The target is a polymerase beta nucleotidyltransferase domain-containing protein from Pseudomonadota.

Target sequence: MHAALETLTLSPEQLEIIRQILHRHVPQYAVWAFGSRTKGTAKPYSDLDLAVITTREPLPLSVHADLTDAFSESDLPWKVDLADWQLLSEAFRTEIAKHYVVLQKADKTNRLPENPRPPKH

Starting minibinder sequence: RRRRRRRRRRRRLENMSERDFFELIAELAESSYRQLLRLREDRGEGDEEARRLAERAFNETFRRQLEVYYPEYIEAQRRRRRRRRR

Modelled complex:
């Protein structure tokens, strides 16, 4: 279930920092926020949980590391934890899909997945 | 004090020791593990069941990261050796 952007417990300035980093490093991918900051249970020091919605292959290691470093070097007051969708277990993907906020849409005209993972069998 | 020599960003796979490579992969896997634990705790699941699921998912994620990234690392090392010989 996809929640509205306003439910994120982030300041407008923090959101802008996040969006600029995501756009610079992974502009072609959808990125979802999940976890406590999307549910109203975050504490001031709570981490931000992000998933880069990779579709066929995970991010190259250099891209993943650079994105991690960019968040670590930013002025954000808490950690940003990144998940690569293709590297996650099915169970993890199912949990994320129960409640998330879209921070970045995919850059292409590809259709967004309406169901995170429809079973074929 | 705000000395950021970011121009010496040399964390390229070709220049990375094997120890540094494995430390990076472990760091990425640990991040994913903590994310999963927090998701399970938020749902109020029994601690032992949640830990077992998180540990299994962590092992699968770590193994898959190695399967994907170790060949990239080895190829980068081989390219560096060829350039040094030629």

Every structure and binding outcome described here was predicted by computation, and none was measured.

The first variant carried L24N in the binder's second helix, where leucine lay against the target's L61 and A65. Its predicted binding resembled that of the starting design, which was kept. Asparagine made no lasting contact, but the binder's S32 reached target F92, and its L36 and R40 reached target E95, perhaps offsetting the loss.

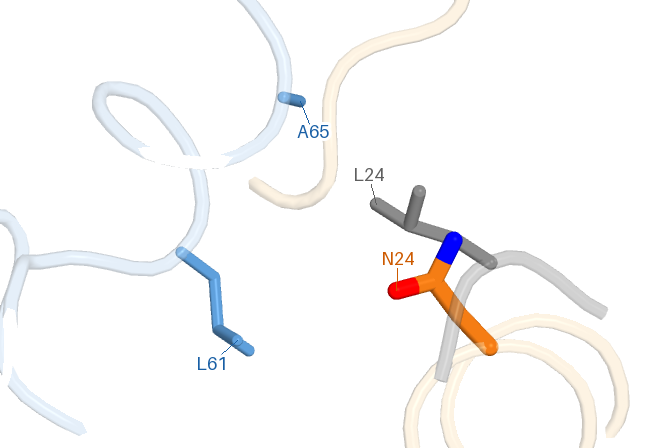
L24N beside target L61 and A65, with the old side chain in gray, the new one in orange and target residues in blue. Throughout, dashed lines are the polar contacts of just the one model drawn; a bond that most other predictions lack is treated as absent in the text.

Y69M, in the binder's third helix, replaced a tyrosine that hydrogen-bonded to the backbone of target L59 and touched target L61 and L87. Modelling suggested poorer binding, and the mutation was dropped. Methionine retained only the L61 contact, probably because it lacks both a broad ring and a hydrogen-bond donor.

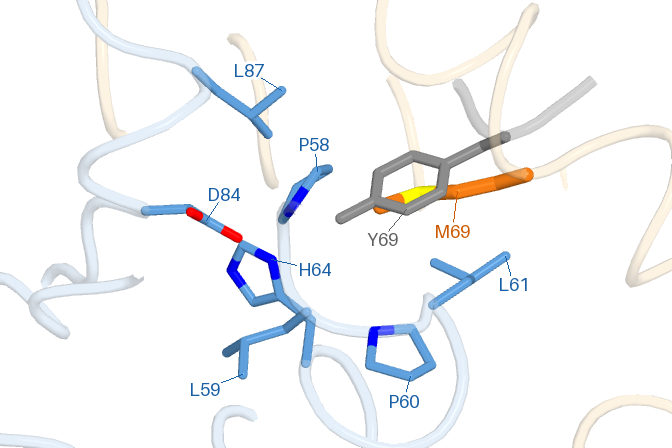
Y69M with target L59, L61 and L87.

L28E and Q35L came together in the second helix. The binder's L28 rested on target H64, while Q35 touched target F34, D81 and F92 and hydrogen-bonded to D49 and the D81 backbone. The pair appeared highly detrimental to predicted binding and was discarded. No reliable bound arrangement emerged, so neither contacts nor individual blame could be assigned.

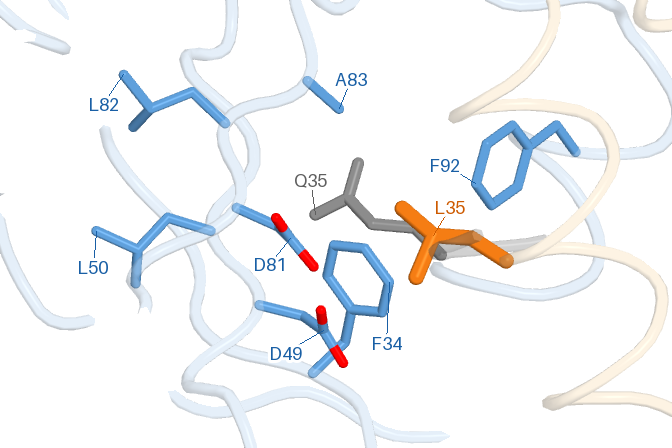
Q35L with target F34, D49, D81 and F92.

E60T changed a third-helix glutamate that only grazed target S89. The mutation boosted predicted affinity, and this variant became the best design so far. Threonine settled against S89, suggesting that a short, uncharged side chain fitted this loop better than a long, acidic one.

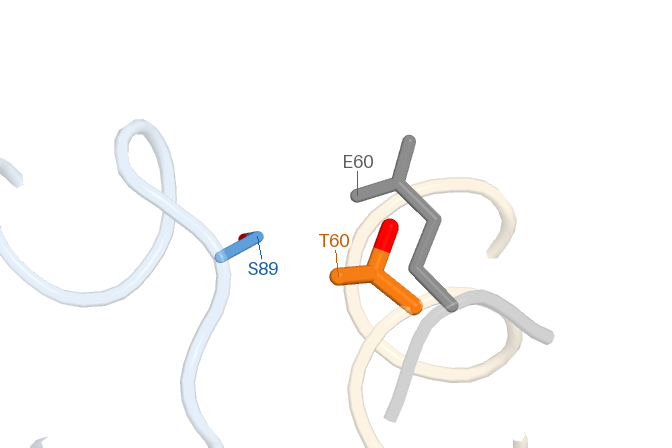
E60T with target S89.

R64F replaced a third-helix arginine that lay against target L87 and hydrogen-bonded to the L88 backbone, close to the target's positively charged R93. Computed binding trailed that of the best design so far. Phenylalanine kept the L87 contact but could not donate the hydrogen bond, and the binder's T60 left target S89. These losses apparently outweighed any relief of charge repulsion.

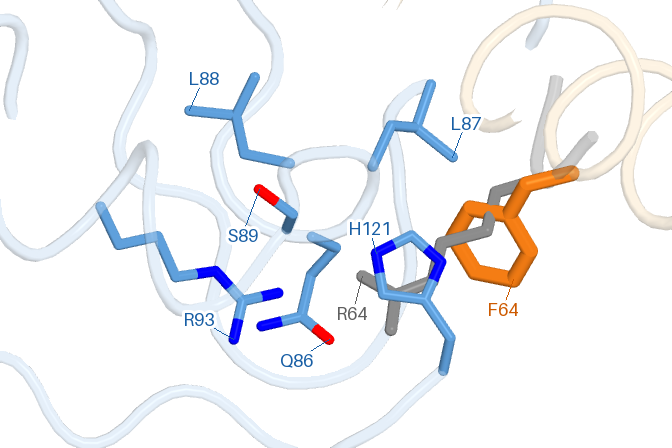
R64F with target L87, L88, S89 and R93.

F21E altered a second-helix phenylalanine that sat against target L61. The prediction pointed to much poorer binding. Glutamate still touched L61, but the binder's L13 no longer did, and its T61 shifted along the target's 87–89 stretch. Placing a charge in this hydrophobic cluster was probably costly, since it would have to shed water without gaining a partner.

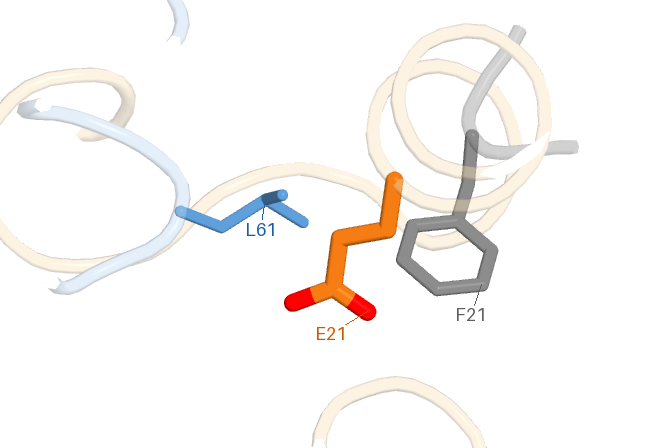
F21E with target L61.

The next variant combined S31K and Y69W. The binder's S31 hydrogen-bonded to target D81, and its Y69 at this stage touched target L61 and L87. Together the mutations appeared strongly beneficial to predicted binding, and both joined E60T in the best design so far. Lysine formed a salt bridge with D81. Tryptophan kept both leucine contacts, reached target H64 and hydrogen-bonded to the L59 backbone. Elsewhere, the binder's R9 and R12 paired with target D69, while its L24, I25 and L28 gave up contacts. Charge pairing and a larger ring were both plausible causes, but neither mutation was tested alone.

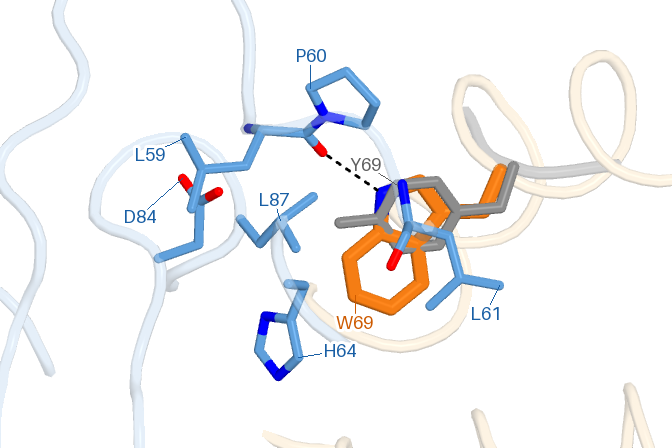
Y69W with target L59, L61, H64 and L87.

Q35L was then tried alone, replacing a binder glutamine that now hydrogen-bonded to target D49 and touched F92. The mutation compromised predicted affinity and was rejected. Leucine touched both residues but offered no hydrogen bond, which likely left the aspartate's charge poorly satisfied. The binder's R9 also lost its salt bridge to target D69.

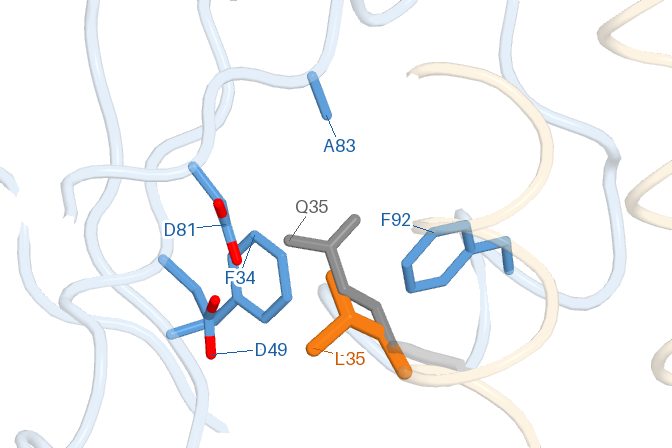
Q35L with target D49 and F92.

R43D reversed a charge on the second helix, where arginine formed a salt bridge with target E95 but lay near the target's K39 and K98. Predicted binding resembled that of the best design so far, so arginine stayed. Aspartate paired with K39 while sitting close to E95. On this mixed surface, either charge seemed to bring both attraction and repulsion.

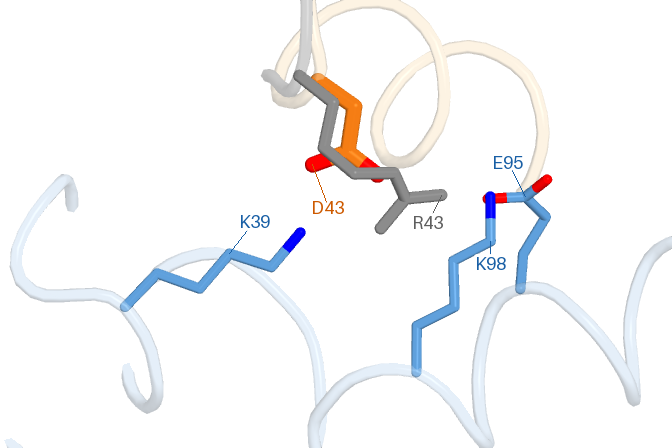
R43D with target K39, E95 and K98.

L13K and L39F were introduced together. The binder's L13, in the first helix, touched target L61, and its L39, in the second, nestled among target F34, F92, E95 and I96. Modelling suggested poorer binding, and neither was kept. Lysine left L61 for target A65 and a salt bridge with D66, while phenylalanine lost I96. The binder's L24 and L36 also lost target L61 and F92, respectively. Both hydrophobic patches seemed to loosen, though either mutation could have caused the decline.

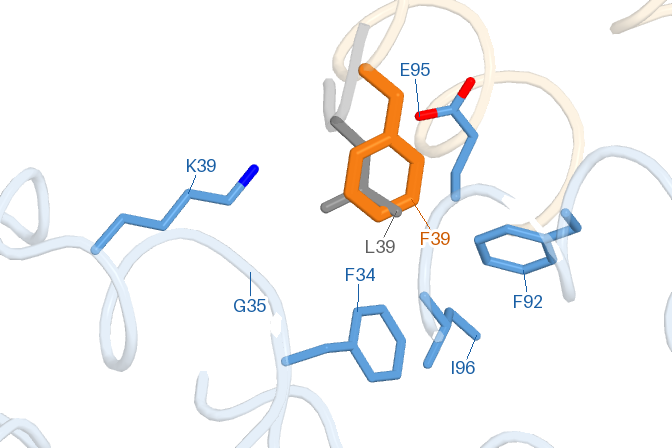
L39F with target F34, F92, E95 and I96.

R12Q removed a first-helix arginine that formed a salt bridge with target D69. It appeared inconsequential for predicted binding and was not adopted. Glutamine found no stable partner, suggesting that this bridge contributed little, perhaps because the binder's R9 also paired with D69.

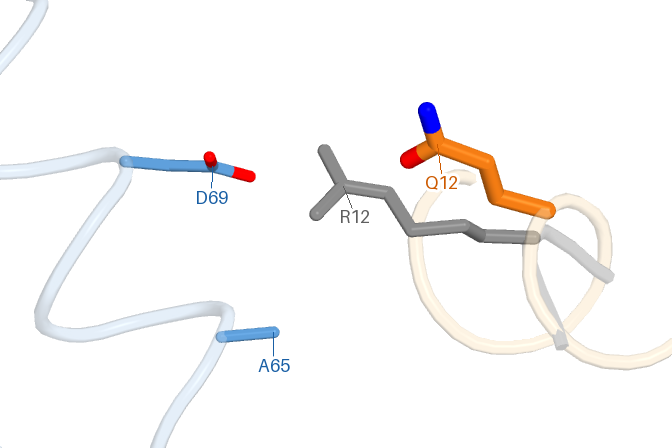
R12Q with target A65 and D69.

S32N enlarged a second-helix serine that touched target F92. The mutation left predicted affinity about the same, and serine was retained. Asparagine kept F92, reached target A83 and L88, and hydrogen-bonded to the L82 backbone. The binder's K31 lost its salt bridge with target D81 as its R38 gained one, so the rearrangement may have been an even trade.

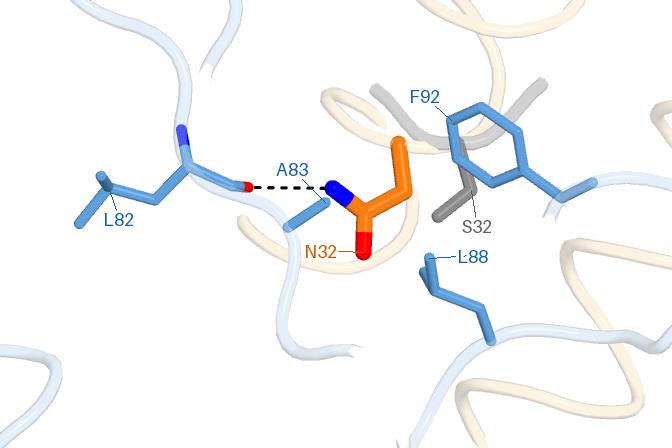
S32N with target L82, A83, L88 and F92.

L53F changed a third-helix leucine that scarcely reached target A91. Computed binding fell short of that of the best design so far. Phenylalanine did settle against A91, but the binder's K31 and S32 lost some contact with target D81 and F92. Other contacts appeared elsewhere, so these changes did not clearly explain the result.

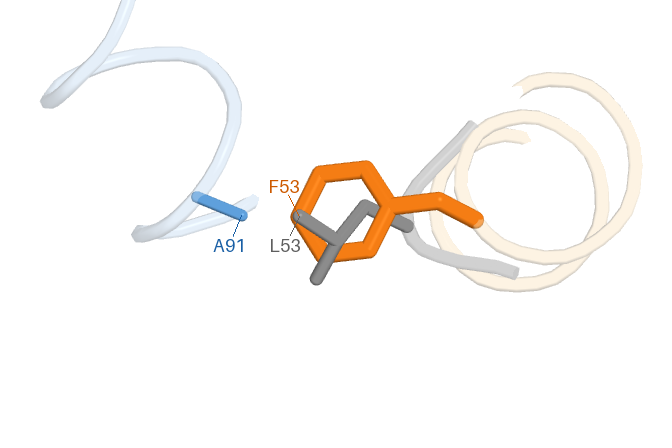
L53F with target A91.

R5D and E72L came next. The binder's R5, in the first helix, had no regular target partner. Its E72, in the third, touched target P60 and L61 and hydrogen-bonded to the L61 and S62 backbones and the S62 side chain. The prediction indicated much poorer binding, and the pair was discarded. Neither new residue held a contact, and the binder's L13 and F21 both left target L61. Losing the glutamate's hydrogen bonds was the likelier cause, although R5D could not be ruled out.

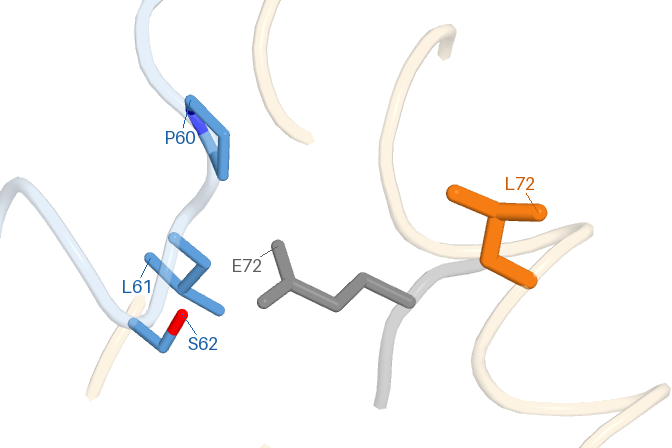
E72L with target P60, L61 and S62.

Q35R and R40L both altered the second helix. The binder's Q35 hydrogen-bonded to target D49 and touched F92, while R40 formed a salt bridge with target E95 near K98. The pair appeared neutral for predicted binding and was not carried forward. R35 kept F92 and formed a salt bridge with D49, and L40 touched E95 without either charge interaction. This fitted the idea that D49 favored a polar partner, though opposing effects could have cancelled.

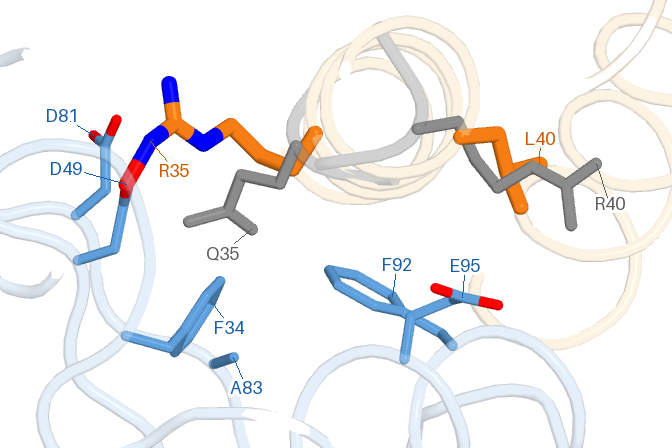
Q35R and R40L with target D49, F92 and E95.

R12L and R64Q replaced two binder arginines, the first paired with target D69 and the second touching target L87 and hydrogen-bonding to the L88 backbone. The mutations sharply compromised predicted affinity and were rejected. L12 had no lasting contact, and Q64 kept only L87. Since R12Q had been tolerated and R64F had lost the same hydrogen bond, position 64 was the stronger suspect, though this variant did not isolate it.

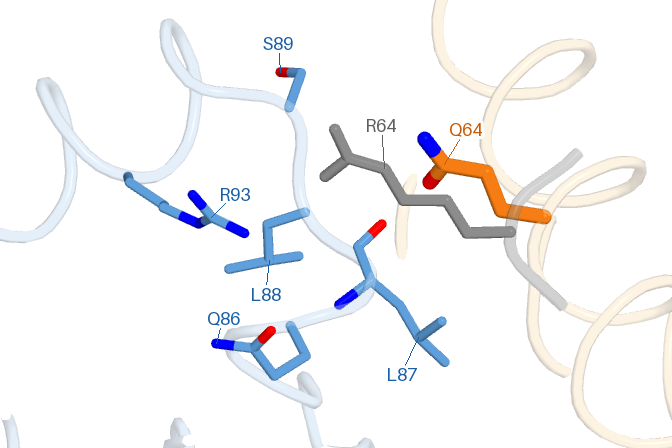
R64Q with target L87, L88 and R93.

L36I changed the shape of a second-helix side chain that lay against target F92 and E95. Predicted binding fell far below that of the best design so far. Isoleucine kept F92 but lost E95. Its branch near the backbone may have fitted the site or the helix less well, but the modest contact changes did not explain so large a drop.

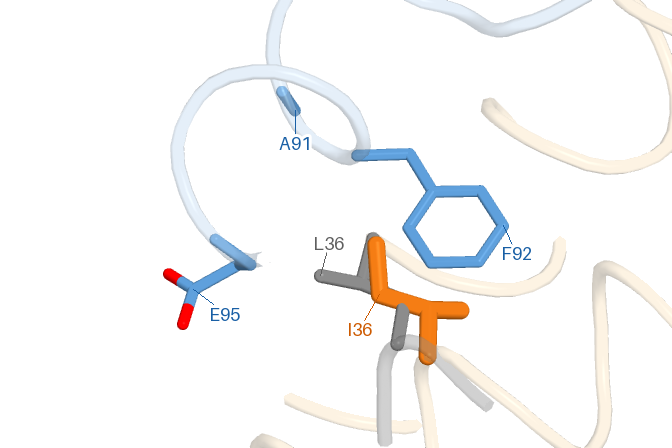
L36I with target A91, F92 and E95.

The overall best design carried S31K, E60T and Y69W. It had a confidently modelled interface and was predicted to bind far better than the starting design.

Final sequence: RRRRRRRRRRRRLENMSERDFFELIAELAEKSYRQLLRLREDRGEGDEEARRLAERAFNTTFRRQLEVWYPEYIEAQRRRRRRRRR

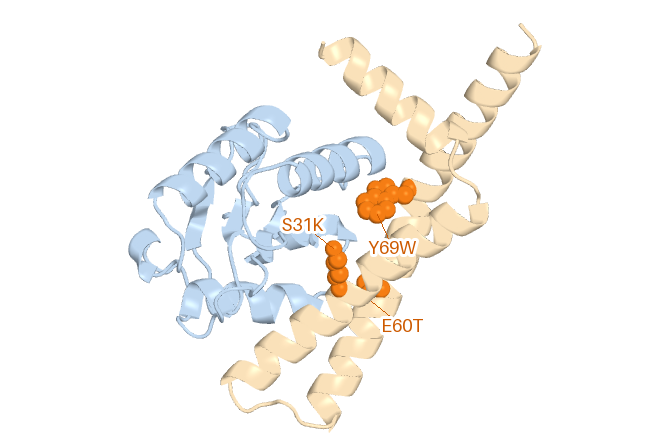
The final complex, with the target in pale blue, the binder in pale orange and side chains that differ from the start as orange spheres.

The predictions favored hydrophobic cover for two target patches. Around target L61, that meant phenylalanine at binder position 21, supported by L13, and a large aromatic hydrogen-bond donor at 69. Around target F34, F92 and I96, it meant leucines at binder positions 36 and 39, although the evidence for 13 and 39 came from a paired change.

The favored polar contacts were a hydrogen-bond donor at binder position 35 for target D49, arginine at 64 for the target's L88 backbone, and probably glutamate at 72 for target L61 and S62. A compact threonine at binder position 60 suited target S89, and lysine at 31, introduced alongside W69, complemented target D81.

Binder positions 12, 24, 32 and 43 tolerated the single changes tried. The predictions argued against a negative charge at 21, methionine at 69, isoleucine at 36, phenylalanine at 53, and trading the hydrogen bonds at 35, 64 or probably 72 for purely hydrophobic side chains.